A nanobody against the DNA mismatch repair protein MutT

The surface this nanobody covers on MutT, a protein from the Parcubacteria group, is a patch of largely hydrophobic strand residues bordered by loops that offer polar groups and aromatic rings. All structures and binding changes here come from computation, and none is an experimental observation.

Target sequence, possibly one domain of the protein: MQKRPLVGVGVMVLKNNQVLLSKRKGSHGAGEYSFPGGHLEFGESITQCARREVAKETGLKIKNIRFLLVENILTYSNKHYLHIGLVADWQSGVPQILEPDKSLAWG

Starting nanobody: QVQLQESGGGLVQPGGSLRLSCAASGTSIRTRFLGWYRQAPGKERELVASITHLDLTFYAESVEGRFTISRDNVKNTLYLQMNSLKPEDTAMYYCRDFWSGSWGQGTQVTVSS

Modelled complex:
């Protein structure tokens, strides 16, 4: 049985020179922000993953998905994570809090 | 805790140049996703430029070709070189660490004759 790295996709969504940021509720102190994203699923393209995760978390549709970076992350104990960072433009929708543990804001 | 302190703003004539600095403490900027924002009176803050930990850069259309974002990992400082300044660049300029959500206090840039 072979171990394989986890693959993650994160999307920097742009609208009118603002970036969509997600923050978990219940954060204390400064809090932590991230871009919408999640795991790449079996049989799914990277752009399908980006659209799915942004829609799931925010209700938004995106366009013009393009590459930003890839990072091979070995710094967490016993986890190997390949992260794919993308940039996309907002296409339609108003951000909706569809995952109750998170909040969303353009900024 | 990440802390950011901007400097280098001021009054300049159209066509002039300024270099903004953002000194960071409480983290190494080597691993951060950083940006410069600006806010003109009566407007929301807008992203002007950003730089990844891999030195990949993004610029707003209104400043591309005139502004350059860079960083010095040794000095733990983010920079914004602003050339060919226009009156519409007048704003309070802020640096931001996207991951912590931290902002600096801002530095005023005023472009007028």

Numbering runs sequentially along each chain and follows no antibody scheme. Each round tests one binder edit against the reference, the best design so far.

Problem: What happens with arginine in place of Trp99, in the binder's CDR3?

Solution: The variant scores level with the reference, and tryptophan stays. Arginine gives up the ring's packing on target Ser34 and Phe35 but lies against target Glu32, and the backbone hydrogen bond to target Tyr33 survives. A positive side chain beside an acidic one may offset the lost packing.

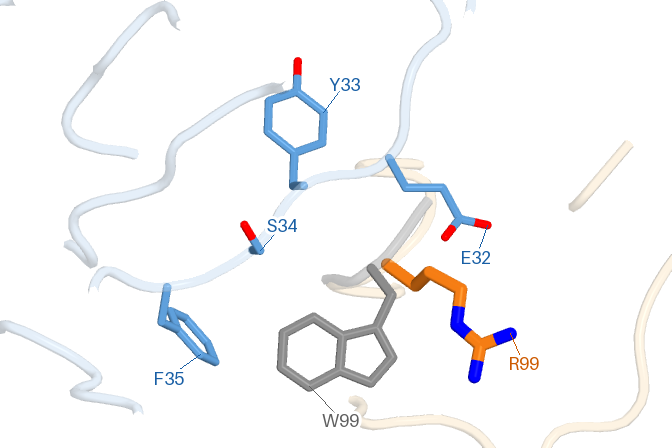
Arginine (orange) in place of Trp99 (gray), with target Glu32, Tyr33, Ser34 and Phe35 in blue. In every panel, a dashed line is a polar contact in that particular model; the description keeps to bonds found in a majority of the models.

Problem: How does serine in place of Phe33, in CDR1, fare?

Solution: It scores far below the reference and is dropped. Phenylalanine rests on target Met12, Phe35 and Leu68, whereas the serine variant cannot be placed on the target with confidence. A small polar group probably leaves this hydrophobic cluster unfilled.

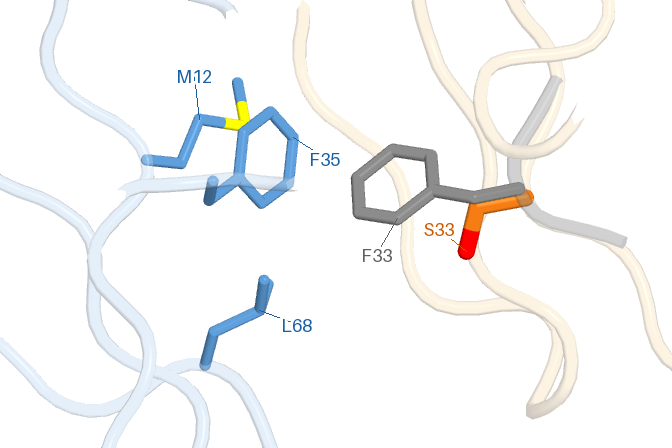
Serine in place of Phe33, laid onto the earlier pose, with target Met12, Phe35 and Leu68.

Problem: What does serine in place of Thr52 do in CDR2?

Solution: The modelled interaction gets stronger, and this becomes the reference. Threonine lies against target Leu68 and Leu69, while serine only grazes Leu69. Elsewhere, binder Phe98 gains contact with target Val19 and Phe35, so shedding a methyl group may let the nanobody settle more snugly.

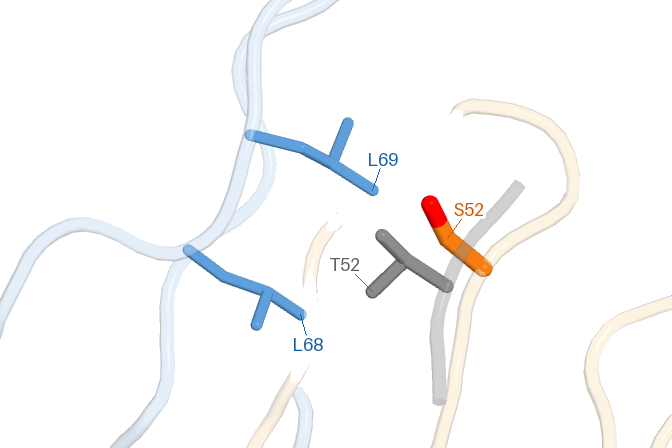
Serine in place of Thr52, with target Leu68 and Leu69.

Problem: What follows from glutamate in place of Gly101, in CDR3?

Solution: The edit is computed to be highly unfavorable and is discarded. Glycine just brushes target Tyr33, and with glutamate no reliable binding arrangement emerges. There may be too little room for a charged side chain, or the loop may need glycine's flexibility.

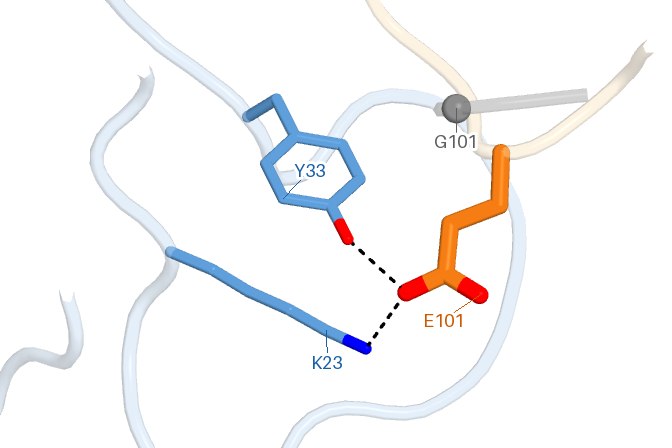
Glutamate in place of Gly101, with target Lys23 and Tyr33.

Problem: What is the effect of serine in place of Arg30, in CDR1?

Solution: The modelled interaction is essentially unchanged, and the reference stands. Neither side chain makes lasting contact with the target, which probably explains the indifference.

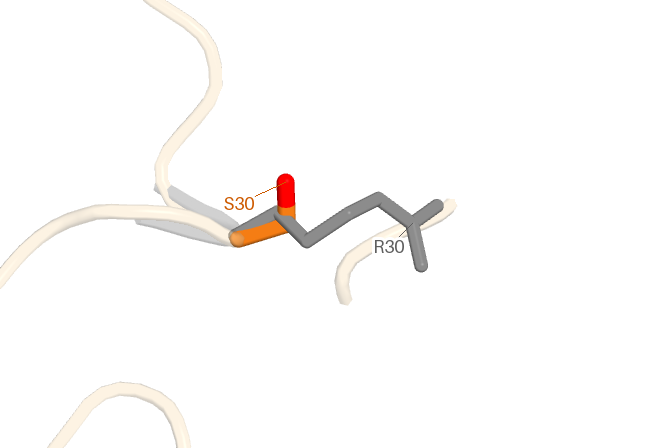
Serine in place of Arg30, with no target residue close enough to be drawn.

Problem: How does lysine in place of Arg32, in CDR1, compare?

Solution: Lysine scores below the reference, so arginine remains. The binder's arginine forms a salt bridge with target Glu32, which lysine hardly reaches, and binder Phe98 also loses target Val19. Since the charge is the same, arginine's longer reach and forked tip seem to matter.

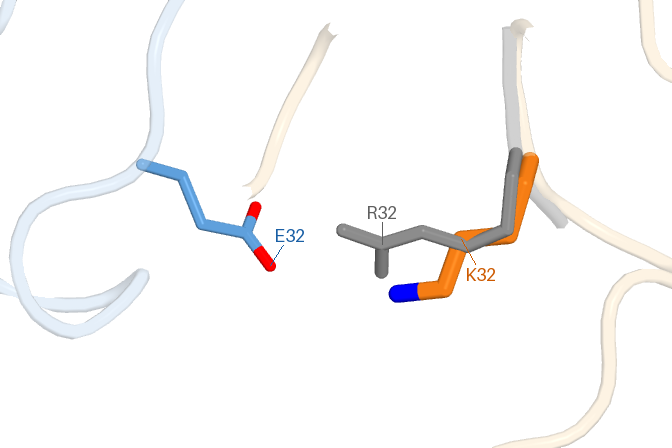
Lysine in place of Arg32, with target Glu32.

Problem: What comes of serine in place of Trp99, in CDR3?

Solution: The modelled interaction gets weaker, and the edit is set aside. In this reference, tryptophan spreads across target Glu32, Tyr33, Ser34 and Phe35. Serine keeps only the backbone hydrogen bond to Tyr33, and binder Phe98 slips off target Val19. Unlike arginine, serine appears too short to offer anything in exchange.

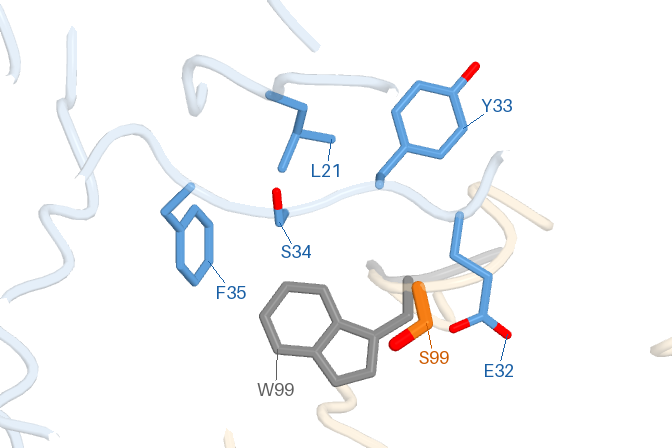
Serine in place of Trp99, with target Leu21, Glu32, Tyr33, Ser34 and Phe35.

Problem: What changes with isoleucine in place of Leu56, in CDR2?

Solution: The edit is computed to be favorable and joins Ser52 in the reference. Leucine touches target Leu69, while isoleucine meets both Leu68 and Leu69. The two side chains are equally large, so branching nearer the backbone probably fits this hydrophobic strand better.

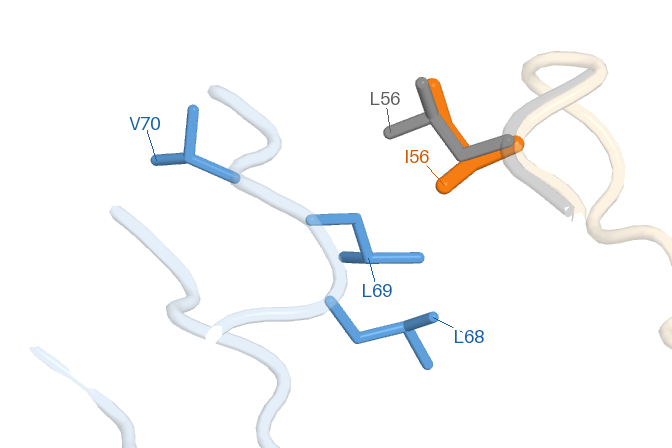
Isoleucine in place of Leu56, with target Leu68, Leu69 and Val70.

Problem: Where does lysine in place of Ser50, in CDR2, lead?

Solution: The variant scores below the reference and is not kept. Serine lightly touches target Met12, whereas lysine lies against target Leu21 with the nanobody docked differently. A long, charged side chain may not fit the hydrophobic surroundings of the earlier arrangement.

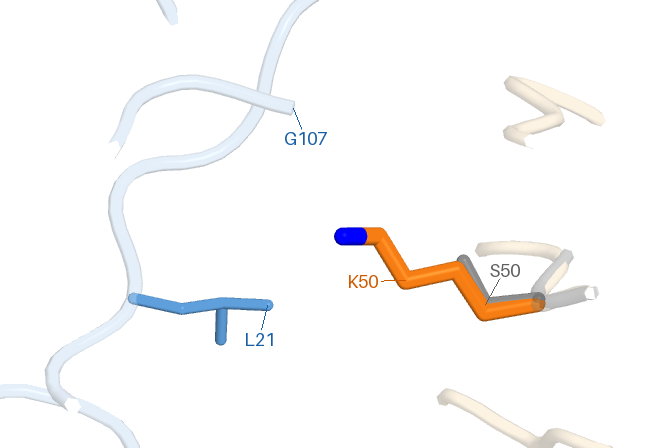
Lysine in place of Ser50, with the old binder laid onto the new pose and target Leu21 and Gly107 drawn.

Problem: How does the design respond to leucine in place of Phe58, in CDR2?

Solution: It scores above the reference, and Leu58 is carried forward with Ser52 and Ile56. Phenylalanine contacts target Met12, Leu14 and Val87, but leucine retains only Val87, and binder Ile56 lets go of target Leu69. These contacts do not explain the gain, though a smaller hydrophobic group might relieve crowding.

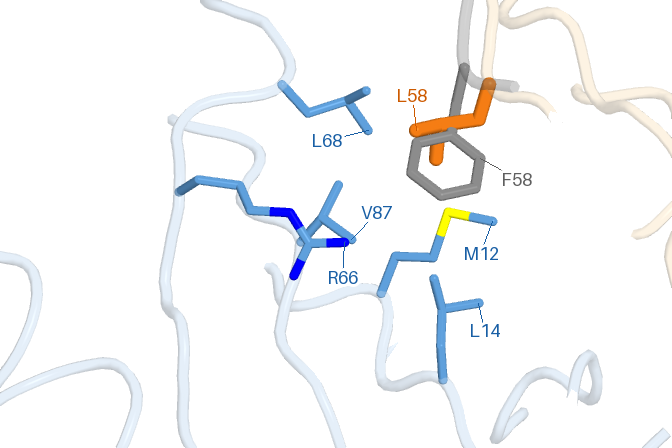
Leucine in place of Phe58, with target Met12, Leu14, Arg66, Leu68 and Val87.

Problem: What does tyrosine in place of Ser52, in CDR2, bring?

Solution: The modelled interaction gets much weaker, so serine stays. Where serine skims target Leu69, tyrosine presses on target Phe35, Leu68 and Leu69. Binder Phe33 trades target Leu68 for Val19, and binder Phe98 picks up target Leu21. Framework residues Glu44 and Arg45 both lose their hydrogen bonds to target Gln18. The bulky ring seems to win local contact by disturbing the wider interface.

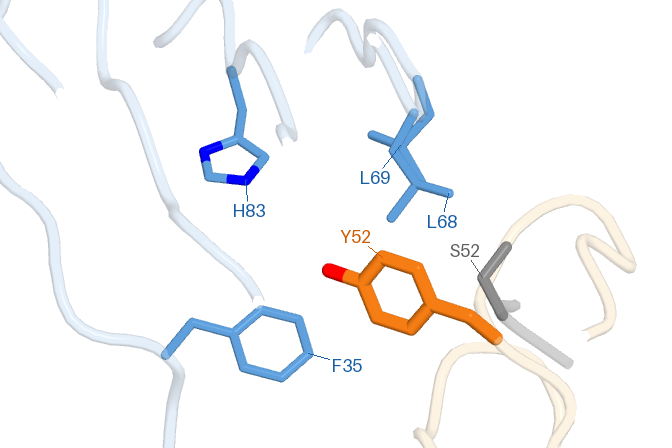
Tyrosine in place of Ser52, with target Phe35, Leu68, Leu69 and His83.

Problem: What results from threonine in place of Phe33, in CDR1?

Solution: This is computed to be strongly unfavorable, and phenylalanine is retained. Threonine abandons target Met12, Phe35 and Leu68 and scarcely touches Leu69. Binder Ser52 gains contact with both leucines, including a hydrogen bond to the Leu68 backbone. However, the binder's Arg32, Glu44 and His53 lose their polar links to target Glu32, Gln18 and Glu71, respectively. As with serine, a small side chain apparently cannot replace the ring.

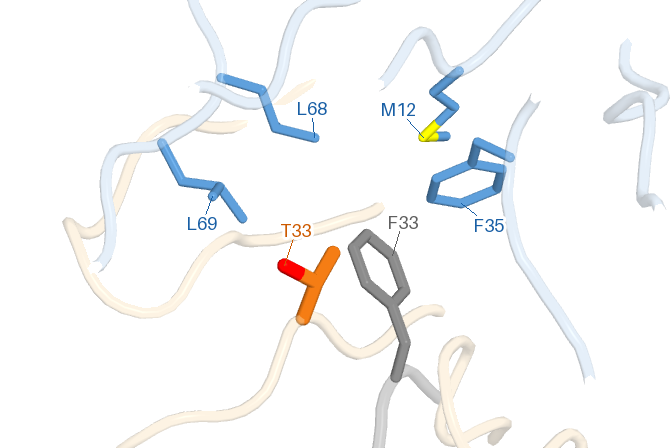
Threonine in place of Phe33, with target Met12, Phe35, Leu68 and Leu69.

Problem: How does histidine in place of Phe98, in CDR3, turn out?

Solution: It falls far below the reference in score and is left behind. Phenylalanine sits against target Val19 and Phe35, while histidine merely grazes target Tyr33. The nanobody shifts, breaking the salt bridge from its Arg32 and pulling framework Tyr37 away from target Gly107. A more polar ring is probably a poor match for this greasy spot.

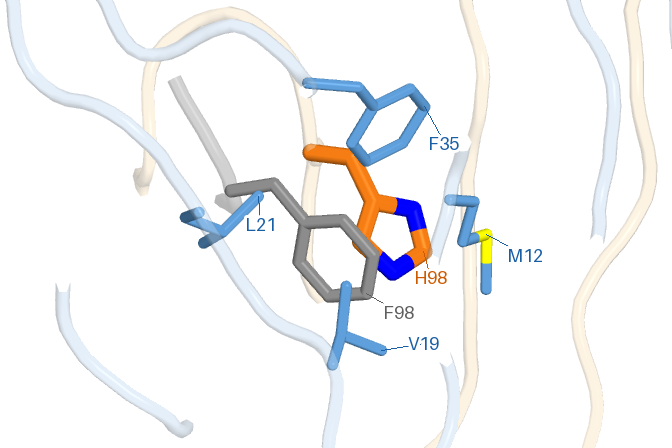
Histidine in place of Phe98, with target Met12, Val19, Leu21 and Phe35.

Problem: What happens with valine in place of Ser52, in CDR2?

Solution: The modelled interaction weakens sharply, and the reference is unchanged. Valine makes fuller contact with target Leu69 than serine does, but binder Phe33, Leu58 and Phe98 lose target Leu68, Val87 and Val19, respectively. Taken with threonine and tyrosine, this suggests that extra bulk here hinders packing elsewhere. Valine also lacks the hydroxyl of the similarly shaped threonine.

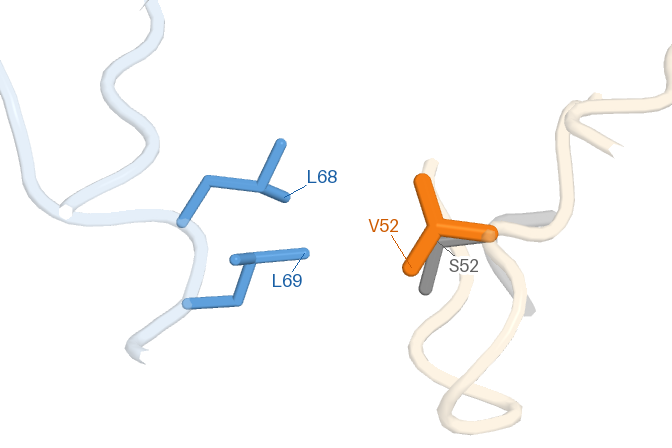
Valine in place of Ser52, with target Leu68 and Leu69.

Problem: What is the outcome of tyrosine in place of Trp99, in CDR3?

Solution: The edit is computed to be unfavorable, and tryptophan remains. Tyrosine preserves the backbone hydrogen bond to target Tyr33 but loses the packing from target Glu32 through Phe35, although binder Phe98 gains target Met12. Being aromatic seems insufficient, perhaps because tyrosine covers this loop less well than tryptophan and lacks arginine's charge.

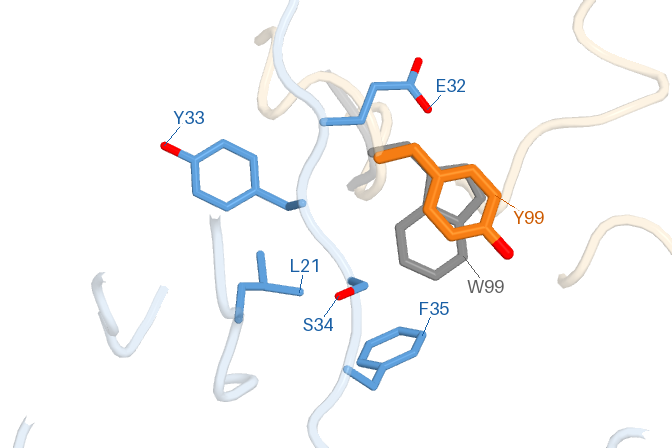
Tyrosine in place of Trp99, with target Leu21, Glu32, Tyr33, Ser34 and Phe35.

Problem: How does alanine in place of His53, in CDR2, perform?

Solution: The variant scores far below the reference and is not adopted. Histidine both lies against target Glu71 and hydrogen bonds to it, while alanine holds no stable contact. The nanobody moves and its Leu58 leaves target Val87, suggesting that histidine helps fix the orientation.

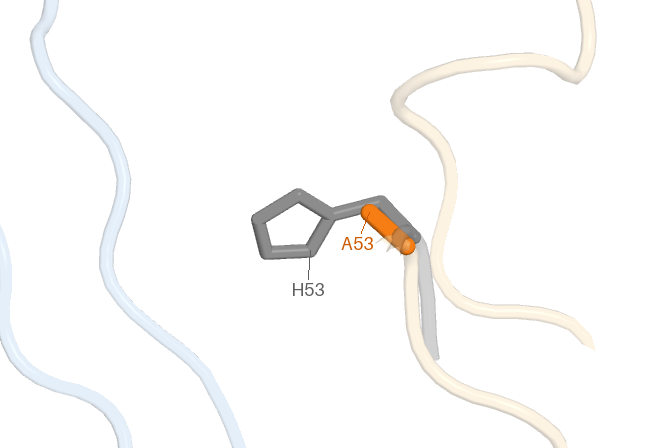
Alanine in place of His53, with the old binder laid onto the new pose and no target residue close enough to be drawn.

The best design overall carries serine in place of Thr52, isoleucine in place of Leu56 and leucine in place of Phe58, all in CDR2. It scores far above the starting nanobody, and its interface is predicted with confidence.

Final sequence: QVQLQESGGGLVQPGGSLRLSCAASGTSIRTRFLGWYRQAPGKERELVASISHLDITLYAESVEGRFTISRDNVKNTLYLQMNSLKPEDTAMYYCRDFWSGSWGQGTQVTVSS

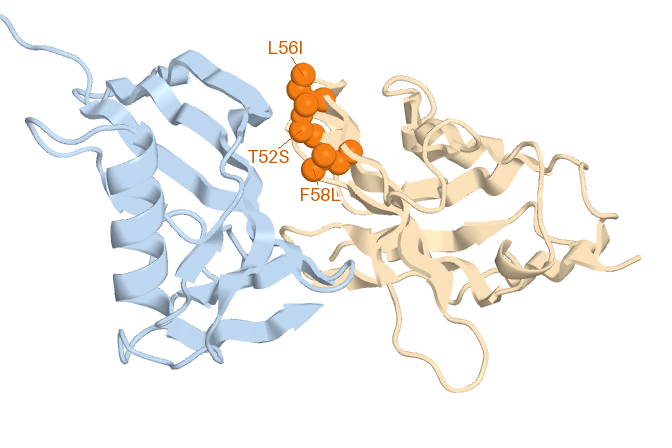
The whole final complex, with the target pale blue, the binder pale orange and the side chains that differ from the start as orange spheres.

For this target, the predictions favor large nonpolar rings at binder positions 33 and 98, where phenylalanines together cover target Met12, Val19, Phe35 and Leu68. Beside them, binder Ile56 and Leu58 supply medium-sized hydrophobic groups for target Leu68 and Val87. Binder Trp99 covers the target loop from Glu32 to Phe35, and only arginine matches it among the replacements tried, in the starting design.

The favored polar anchors are binder Arg32 for target Glu32 and binder His53 for target Glu71. The framework adds hydrogen bonds from Tyr37 to target Gly107 and from residues 44 to 47 to target Asn17 and Gln18, though no edit tests these directly.

The predictions also favor keeping the binder's Ser50, Ser52 and Gly101 small, while its position 30 tolerates either arginine or serine. They argue against polar replacements for the two phenylalanines, against shortening the polar anchors, and against bulk that adds local contact at the expense of the rest of the interface.